Tuning a minibinder against an inward rectifier potassium channel protein

A tyrosine near the end of the target chain stands out at this site: both helices of the binder rest against it, and a binder glutamate forms a hydrogen bond with it. The target is an inward rectifier potassium channel C-terminal domain-containing protein from Pancrustacea, and the binder is a 67-residue minibinder.

Target sequence: MSRPKKRALTLLFSRNAVVCLRDGVLCLMFRVGDMRKSHIINASVLAQIIRMKVTQEGELIQYYQQDPPVGAENGDNSIFFVWPITIVPIVNSASPLYNLSAADILKEKFEIVIILERTVESTSMTTQARSSYIPTDILWGHRFQNMVSFRKDTAAHNIDYSLFDSTYEVDTPLCSARELDEFKRAKEETGETGNAKLSQRTPRNLLAFSEKVHQYIRVM

Starting binder sequence: NYLKRIERERRRLYFLIQLYRFLRRFRRIIDDSDDDDDDDYDEDEFNKLEDDFEKFVEELEKFLKSQ

Structure prediction before any mutation:
């Protein structure tokens, strides 16, 4: 099956997608830009994940499509940019990637299709650019290199397009987003359990148990 | 080896989740004792918690030694 090109019309999509933490949550990220540097882009973005599925009834669906959210929290998938930006879909329970660890990604067969749609100003025609990422295009534990800087000597922003595809490694959990959420819930649900209402009247065996569990947590 | 590192980190996370779950069970025993007339706690539930924890520690110690 033919994969979409990373360049459609004037639009650019990063060669790789990356997985890393943003504000404590795992995100699948990719970069979009425009060959016509410094142009204003107003577009909408959609994602589709295509994979094989076998149903509970044994039916094989060769090209099973799921549409993970990639837009703003209010359901608006419009994006506005004048220089390359990173699109940051969160890997949450609504994502088909939620249950996949770094190792699972390497074993899975799927294709993430990105669809960017815009109206060309001069013609009022709607154009669509497509790109895709397969598991070998996804770099777990990477972050895109910053390519925008402000120069005081020119009082203007400088954009280094040579960094468009550049990434660097960052310390990222290798577990799935589901496993990370389970850890966070377990930690939050215990909260300050070691600080629970323990007192002089608390039997010594209960105090010893609490301390023993906390010692193992600290060794971890 | 990347895959071995991934598996080790996943096992570490599993053990941490279980440790916090043991603390949650402990807190429930403590919180439930607030209703008792004589400050007693459910000794049978705590003994079961300790027994389950001892079995768990056997596996955790094997993991810690394998590092």
């Amino acid at each position: 099956m033919s994969r979409p090109k990373k360049r459609a019309l004037t639009l650019l999509f990063s060669r790789n997608a990356v997985v890393c933490l943003r504000d404590g949550v795992l995100c699948l990220m990719f970069r979009v830009g425009d060959m016509r540097k410094s142009h204003i882009i107003n577009a909408s973005v959609l994602a589709q994940i295509i994979r094989m599925k076998v149903t509970q009834e044994g039916e094989l669906i060769q090209y099973y499509q799921q549409d993970p959210p990639v837009g703003a929290e209010n359901g608006d998938n419009s994006i506005f940019f004048v220089w390359p930006i990173t699109i940051v879909p969160i890997v949450n329970s609504a994502s088909p990637l939620y249950n996949l660890s770094a190792a699972d990604i390497l074993k899975e067969k799927f294709e993430i299709v990105i669809i960017l749609e815009r109206t060309v100003e001069s013609t009022s025609m709607t154009t669509q650019a497509r790109s895709s990422y397969i598991p070998t295009d996804i770099l777990w534990g990477h972050r895109f290199q910053n390519m925008v800087s402000f120069r005081k000597d020119t009082a203007a922003h400088n954009i280094d397009y040579s960094l468009f595809d550049s990434t660097y490694e960052v310390d990222t959990p290798l577990c799935s987003a589901r496993e990370l959420d389970e850890f966070k819930r377990a930690k939050e649900e215990t909260g300050e359990t070691g600080n629970a209402k323990l007192s002089q009247r608390t039997p010594r065996n209960l105090l010893a148990f609490s301390e023993k569990v906390h010692q193992y947590i600290r060794v971890m | 080896n990347y895959l071995k590192r991934i598996e080790r980190e996943r096992r570490r996370l599993y053990f941490l989740i279980q440790l916090y779950r043991f603390l949650r069970r402990f807190r429930r025993i403590i919180d439930d004792s607030d209703d008792d007339d004589d400050d007693d706690y459910d000794e049978d539930e705590f003994n079961k918690l300790e027994d389950d924890f001892e079995k768990f520690v056997e596996e955790l110690e094997k993991f810690l030694k394998s590092q």

All structures and effects on binding described here are computed predictions, not measurements.

The binder's first helix runs from target Ala103 and Leu174, past Phe183, to the target helix bearing Phe209 and that tyrosine, Tyr216. After an acidic loop, the binder's second helix returns along that same target helix. Each candidate is made from the baseline, the best design so far, and compared with it.

1. Should L23Y be considered a downgrade from the starting design? No, it is predicted to be essentially a lateral move. Binder Leu23, in the first helix, lies against target Thr190, Val213 and His214. Tyrosine keeps these neighbours and reaches Ser210, but some packing elsewhere disappears, including that of binder Leu19 with target Val213. The site seems to have room for a ring without rewarding it, and Leu23 stays.

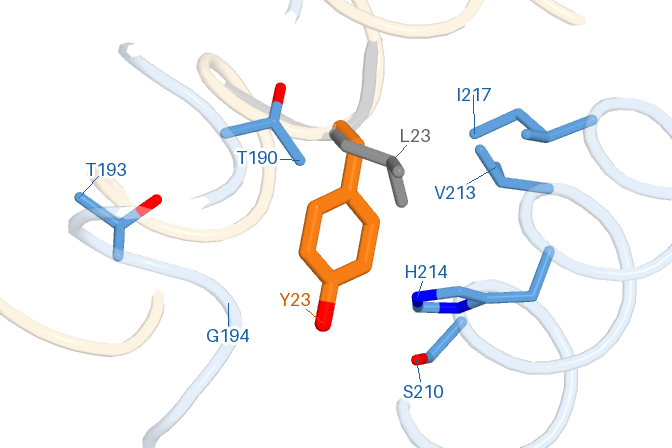
L23Y, with the old side chain in gray, the new one in orange, and target residues including Thr190, Ser210, Val213 and His214 in blue. The close-ups each come from a single predicted structure, whose polar contacts are dashed; the text goes by what most predictions agree on, which may be fewer bonds.

2. If the binder carried I6V, would its binding get stronger? Yes, it is predicted to get much stronger. Binder Ile6, early in the first helix, touches target Ala102, Ala103 and Leu174, and valine touches the same residues, so the contacts do not explain the gain. One possibility is that a branched side chain one carbon smaller lets the helix settle more comfortably. Val6 enters the baseline.

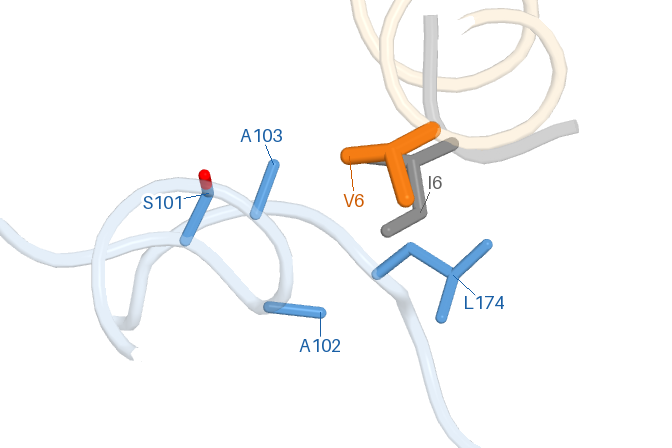
I6V beside target Ser101, Ala102, Ala103 and Leu174.

3. Which direction does the predicted affinity move with L19M? Nowhere much; it stays about level. Binder Leu19, midway along the first helix, meets target Val213, Tyr216 and Ile217. Methionine gives up Val213 and reaches Met220, apparently an even trade of hydrophobic contacts. The baseline keeps Leu19.

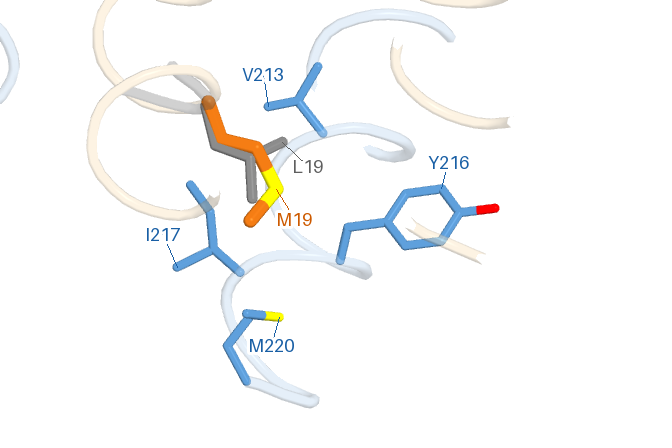
L19M with target Val213, Tyr216, Ile217 and Met220.

4. Does E9L weaken or strengthen the binder's grip? It weakens the modelled grip greatly. Binder Glu9 leans on target Leu174 from the first helix, and leucine does too. Farther along, binder Leu16 loses target Ile217, and binder Tyr20 loses a backbone hydrogen bond to target Thr190. A hydrophobic neighbour does not always call for a hydrophobic partner: this position may be partly exposed and better suited to an acidic group. Glu9 is retained.

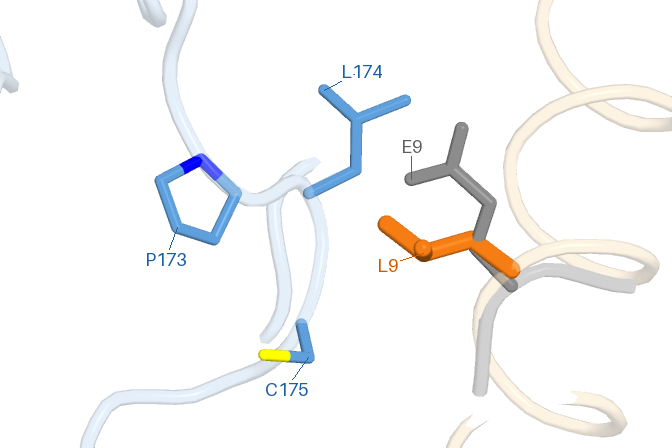
E9L next to target Pro173, Leu174 and Cys175.

5. True or false: does V6F strengthen binding? False; predicted binding gets far weaker. Phenylalanine keeps valine's contacts with target Ala103 and Leu174 but loses Ala102, and nearby binder Tyr2 parts from target Leu106. The ring is probably too bulky and nudges this end of the helix away. Val6 stays.

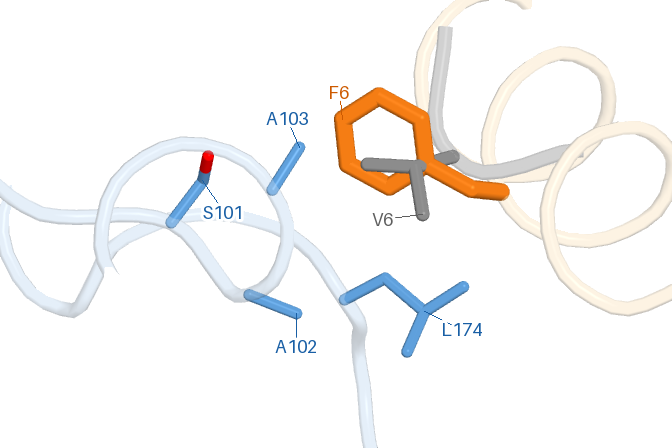
V6F among target Ser101, Ala102, Ala103 and Leu174.

6. Should the candidate combining L3K, Y41R, L49M and L64D count as a downgrade? Yes, it is a predicted downgrade. Binder Leu3 touches target Ala103, whereas Lys3 brings a positive charge close to target Lys107. In the binder's loop, Arg41 forfeits the tyrosine's hydrogen bond to target Asn205 and its packing with Leu206. In the second helix, Met49 still meets target Phe209, but Asp64 abandons the leucine's contacts with target Tyr216 and Val219. Repulsion and lost packing are both plausible causes, though no single change can be blamed. None is kept.

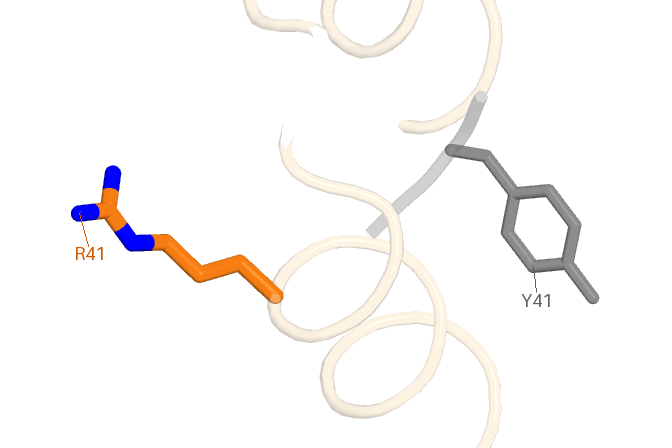
Y41R, with the old binder laid onto the new pose and no target residue near enough to be drawn.

7. If the binder carried Y2N, E9W, R10I and L19Q together, would it bind more strongly? No, it is expected to bind far more weakly. The binder can no longer be placed reliably, so its new contacts are unknown. In the baseline, binder Tyr2 touches target Leu106, Glu9 touches target Leu174, Arg10 forms a salt bridge with target Glu179, and Leu19 covers the hydrophobic patch around target Ile217. Removing a charge pair while making packing residues polar could be costly, but these first-helix changes cannot be judged separately. The baseline stands.

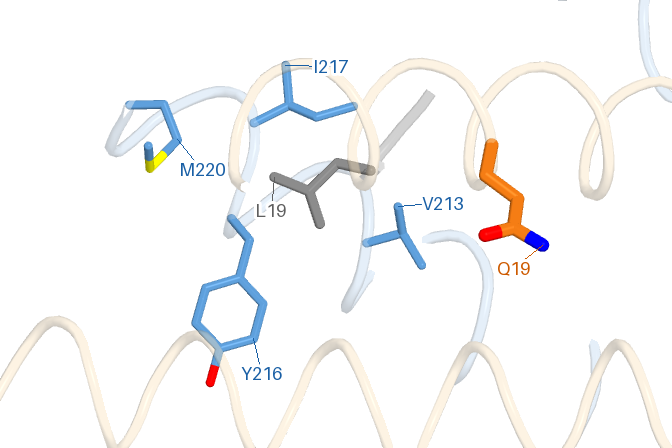
L19Q, with the variant laid onto the earlier design's pose beside target Val213, Tyr216, Ile217 and Met220.

8. Which way does the computed affinity move with V6M? Downward, by a long way. Methionine retains valine's contacts with target Ala102, Ala103 and Leu174 and even adds Leu106, so lost contacts are not the explanation. Isoleucine, phenylalanine and methionine all fare much worse than valine, which suggests that compactness matters more here than reach. Val6 remains.

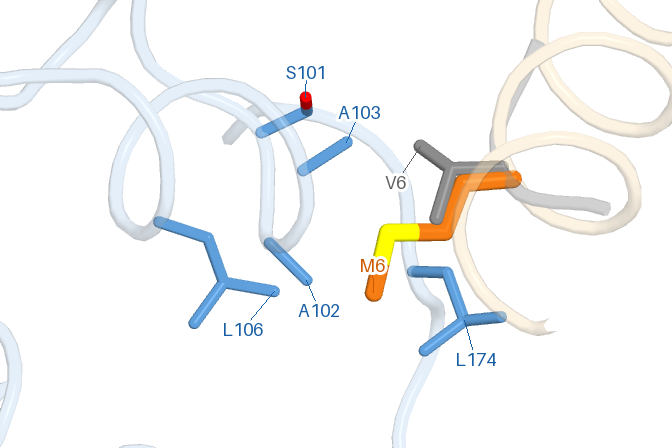
V6M with target Ser101, Ala102, Ala103, Leu106 and Leu174.

9. Could you say whether L13S weakens or strengthens the grip on the target? It weakens the predicted grip sharply. Binder Leu13, in the first helix, nestles against target Cys175, Glu179 and Phe183. Serine only grazes Cys175, and binder Arg10 also loses touch with target Ser101. A small polar side chain probably leaves this largely hydrophobic spot poorly covered. The change is dropped.

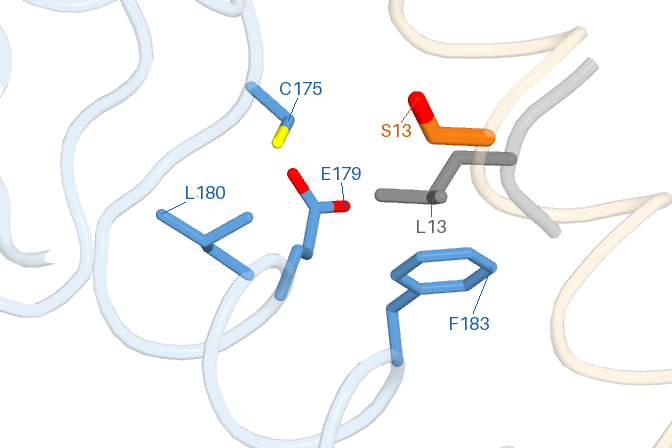
L13S facing target Cys175, Glu179, Leu180 and Phe183.

10. Is it true or false that Y20V strengthens binding? False; modelled binding becomes much weaker. From the first helix, binder Tyr20 spans target Phe183, Ala186, Lys187, Thr190 and Ile217, with a backbone hydrogen bond to Thr190. Valine reaches only Ala186. The long aromatic side chain appears to bridge two target helices in a way that valine cannot. Tyr20 stays.

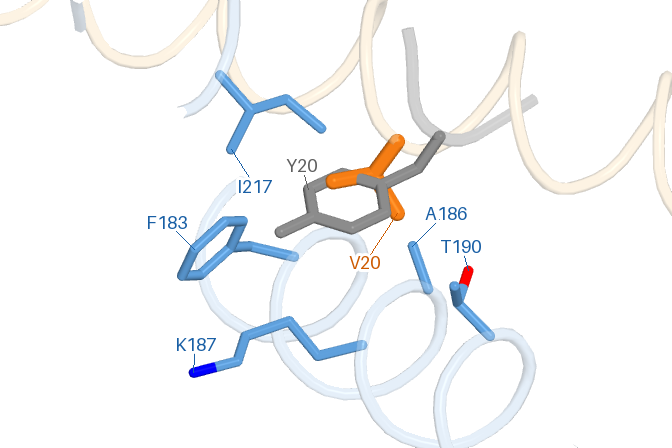
Y20V amid target Phe183, Ala186, Lys187, Thr190 and Ile217.

11. Is L13I a downgrade from the baseline? No, it is a predicted upgrade. Isoleucine keeps leucine's packing with target Cys175 but lets go of Glu179 and Phe183, while binder Phe63 in the second helix gains target Met220. Serine loses Glu179 and Phe183 too, so the difference may lie in firm hydrophobic cover of Cys175, perhaps helped by a shift in how the helices sit. Ile13 joins Val6 in the baseline.

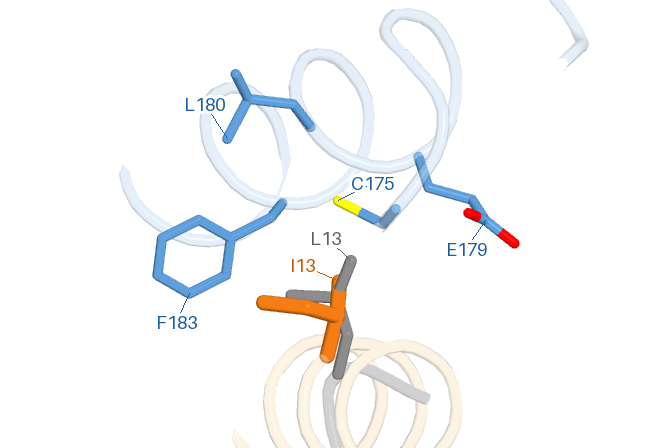
L13I beside target Cys175, Glu179, Leu180 and Phe183.

12. If the binder carried R24N, would binding get stronger? No, it is predicted to stay about the same. Binder Arg24, late in the first helix, forms a salt bridge with target Glu189. Asparagine instead makes hydrogen bonds to Glu189 and Thr190, and to the target backbone at Ala186 and Thr190. This neutral network seems to be worth roughly as much as the charge pair. The baseline is unchanged.

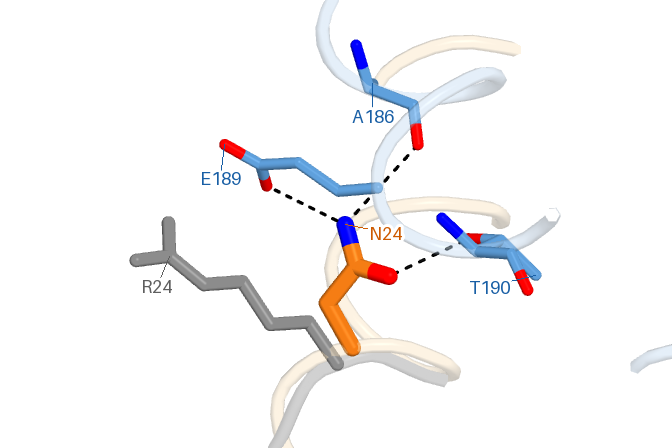
R24N with target Ala186, Glu189 and Thr190.

13. In which direction do F26Y, D38T, F53Y and V57L together move the expected affinity? Downward. In the binder's first helix, Tyr26 gains a hydrogen bond to the backbone of target Leu206 but loses Leu198. In the loop, Thr38 exchanges the aspartate's contact with target Thr202 for glancing ones. In the second helix, Tyr53 keeps target Phe209 and Val213 but loses Lys212 and Tyr216, while Leu57 still meets Tyr216. Binder Phe63 and Leu64 also part from target Met220 and Val219, respectively. The added hydroxyls may disturb hydrophobic packing, though no change is tested alone. All are discarded.

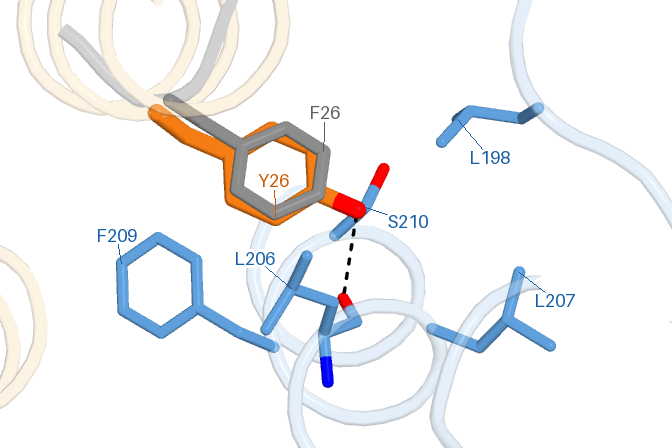
F26Y near target Leu198, Leu206, Leu207, Phe209 and Ser210.

14. Does the combination of L3E, E9D, I17T and R24N weaken or strengthen the grip? It strengthens the predicted grip. All of these lie in the binder's first helix. Glu3 leaves target Ala103 and just brushes Lys107, whose charge is opposite to its own. Asp9 stays against target Leu174 and adds a hydrogen bond to its backbone. Thr17 keeps isoleucine's contacts with target Glu182 and Phe183, and Asn24 again replaces a salt bridge with hydrogen bonds. The gain comes despite lost salt bridges from binder Arg10 to target Asp104 and from binder Asp31 to target Lys197. Since R24N alone is about neutral, the benefit probably involves the other changes, singly or in combination. All four are carried forward.

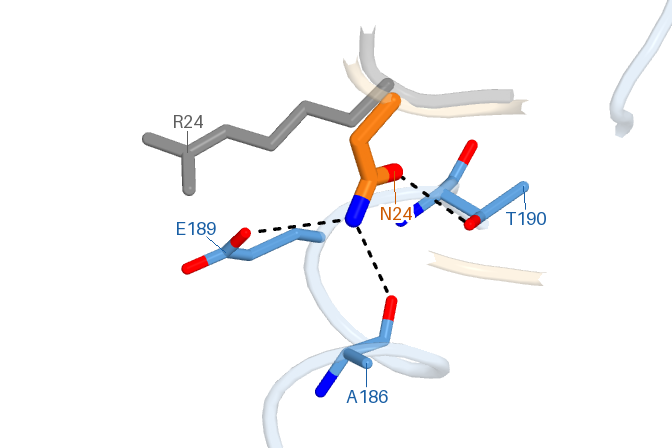
R24N alongside target Ala186, Glu189 and Thr190.

15. True or false: does L16I strengthen binding? False; computed binding is essentially unchanged. Binder Leu16, in the middle of the first helix, touches target Phe183 and Met220, and isoleucine does the same. Binder Glu3 gains a salt bridge with target Lys107 and binder Leu23 reaches target Ile217, without evident benefit. Either hydrophobic shape seems to fit, and Leu16 stays.

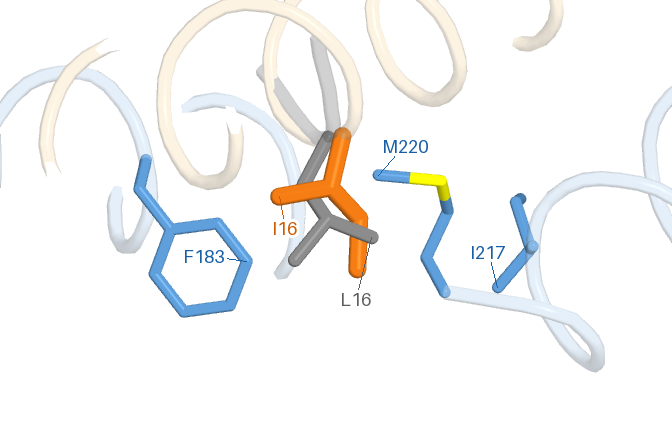
L16I with target Phe183, Ile217 and Met220.

The best design overall is candidate 14, which differs from the start by L3E, I6V, E9D, L13I, I17T and R24N. It is predicted to bind far better than the starting design, and its interface is modelled with confidence.

Final binder sequence: NYEKRVERDRRRIYFLTQLYRFLNRFRRIIDDSDDDDDDDYDEDEFNKLEDDFEKFVEELEKFLKSQ

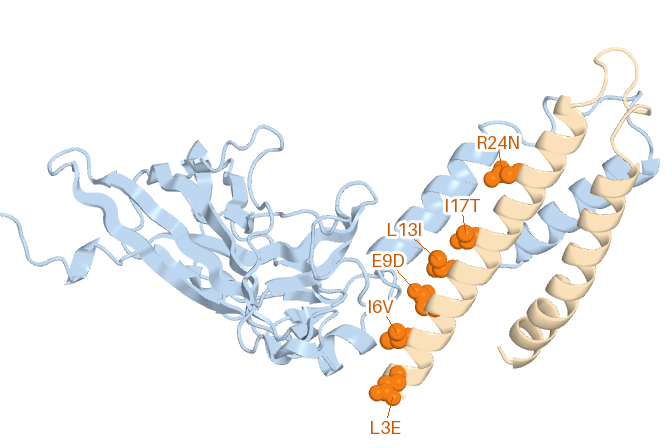
The whole final complex, with the target in pale blue, the binder in pale orange and the side chains that differ from the start as orange spheres.

What does this target want from a binder? The predictions favor a first helix whose hydrophobic side chains are sized to their sites. The clearest preferences are compact Val6 against target Ala103 and Leu174, Ile13 over target Cys175, and large aromatic Tyr20 reaching from target Phe183 to Ile217. Binder positions 16, 19 and 23 are more forgiving, accepting isoleucine, methionine and tyrosine, respectively, in place of leucine. Among the polar positions, the predictions favor an acidic residue at 9 and accept either arginine or asparagine at 24, opposite target Glu189.

Grouped changes give less certain support for keeping binder Arg10 paired with target Glu179, binder Tyr41 beside target Asn205, and binder Phe26, Phe53 and Leu64 along the target helix bearing Phe209 and Tyr216. They also caution against a positive charge near target Lys107. The firmest predicted warnings come from single changes in the binder: avoid side chains larger than valine at 6, leucine at 9, a small polar residue at 13 and a short side chain at 20.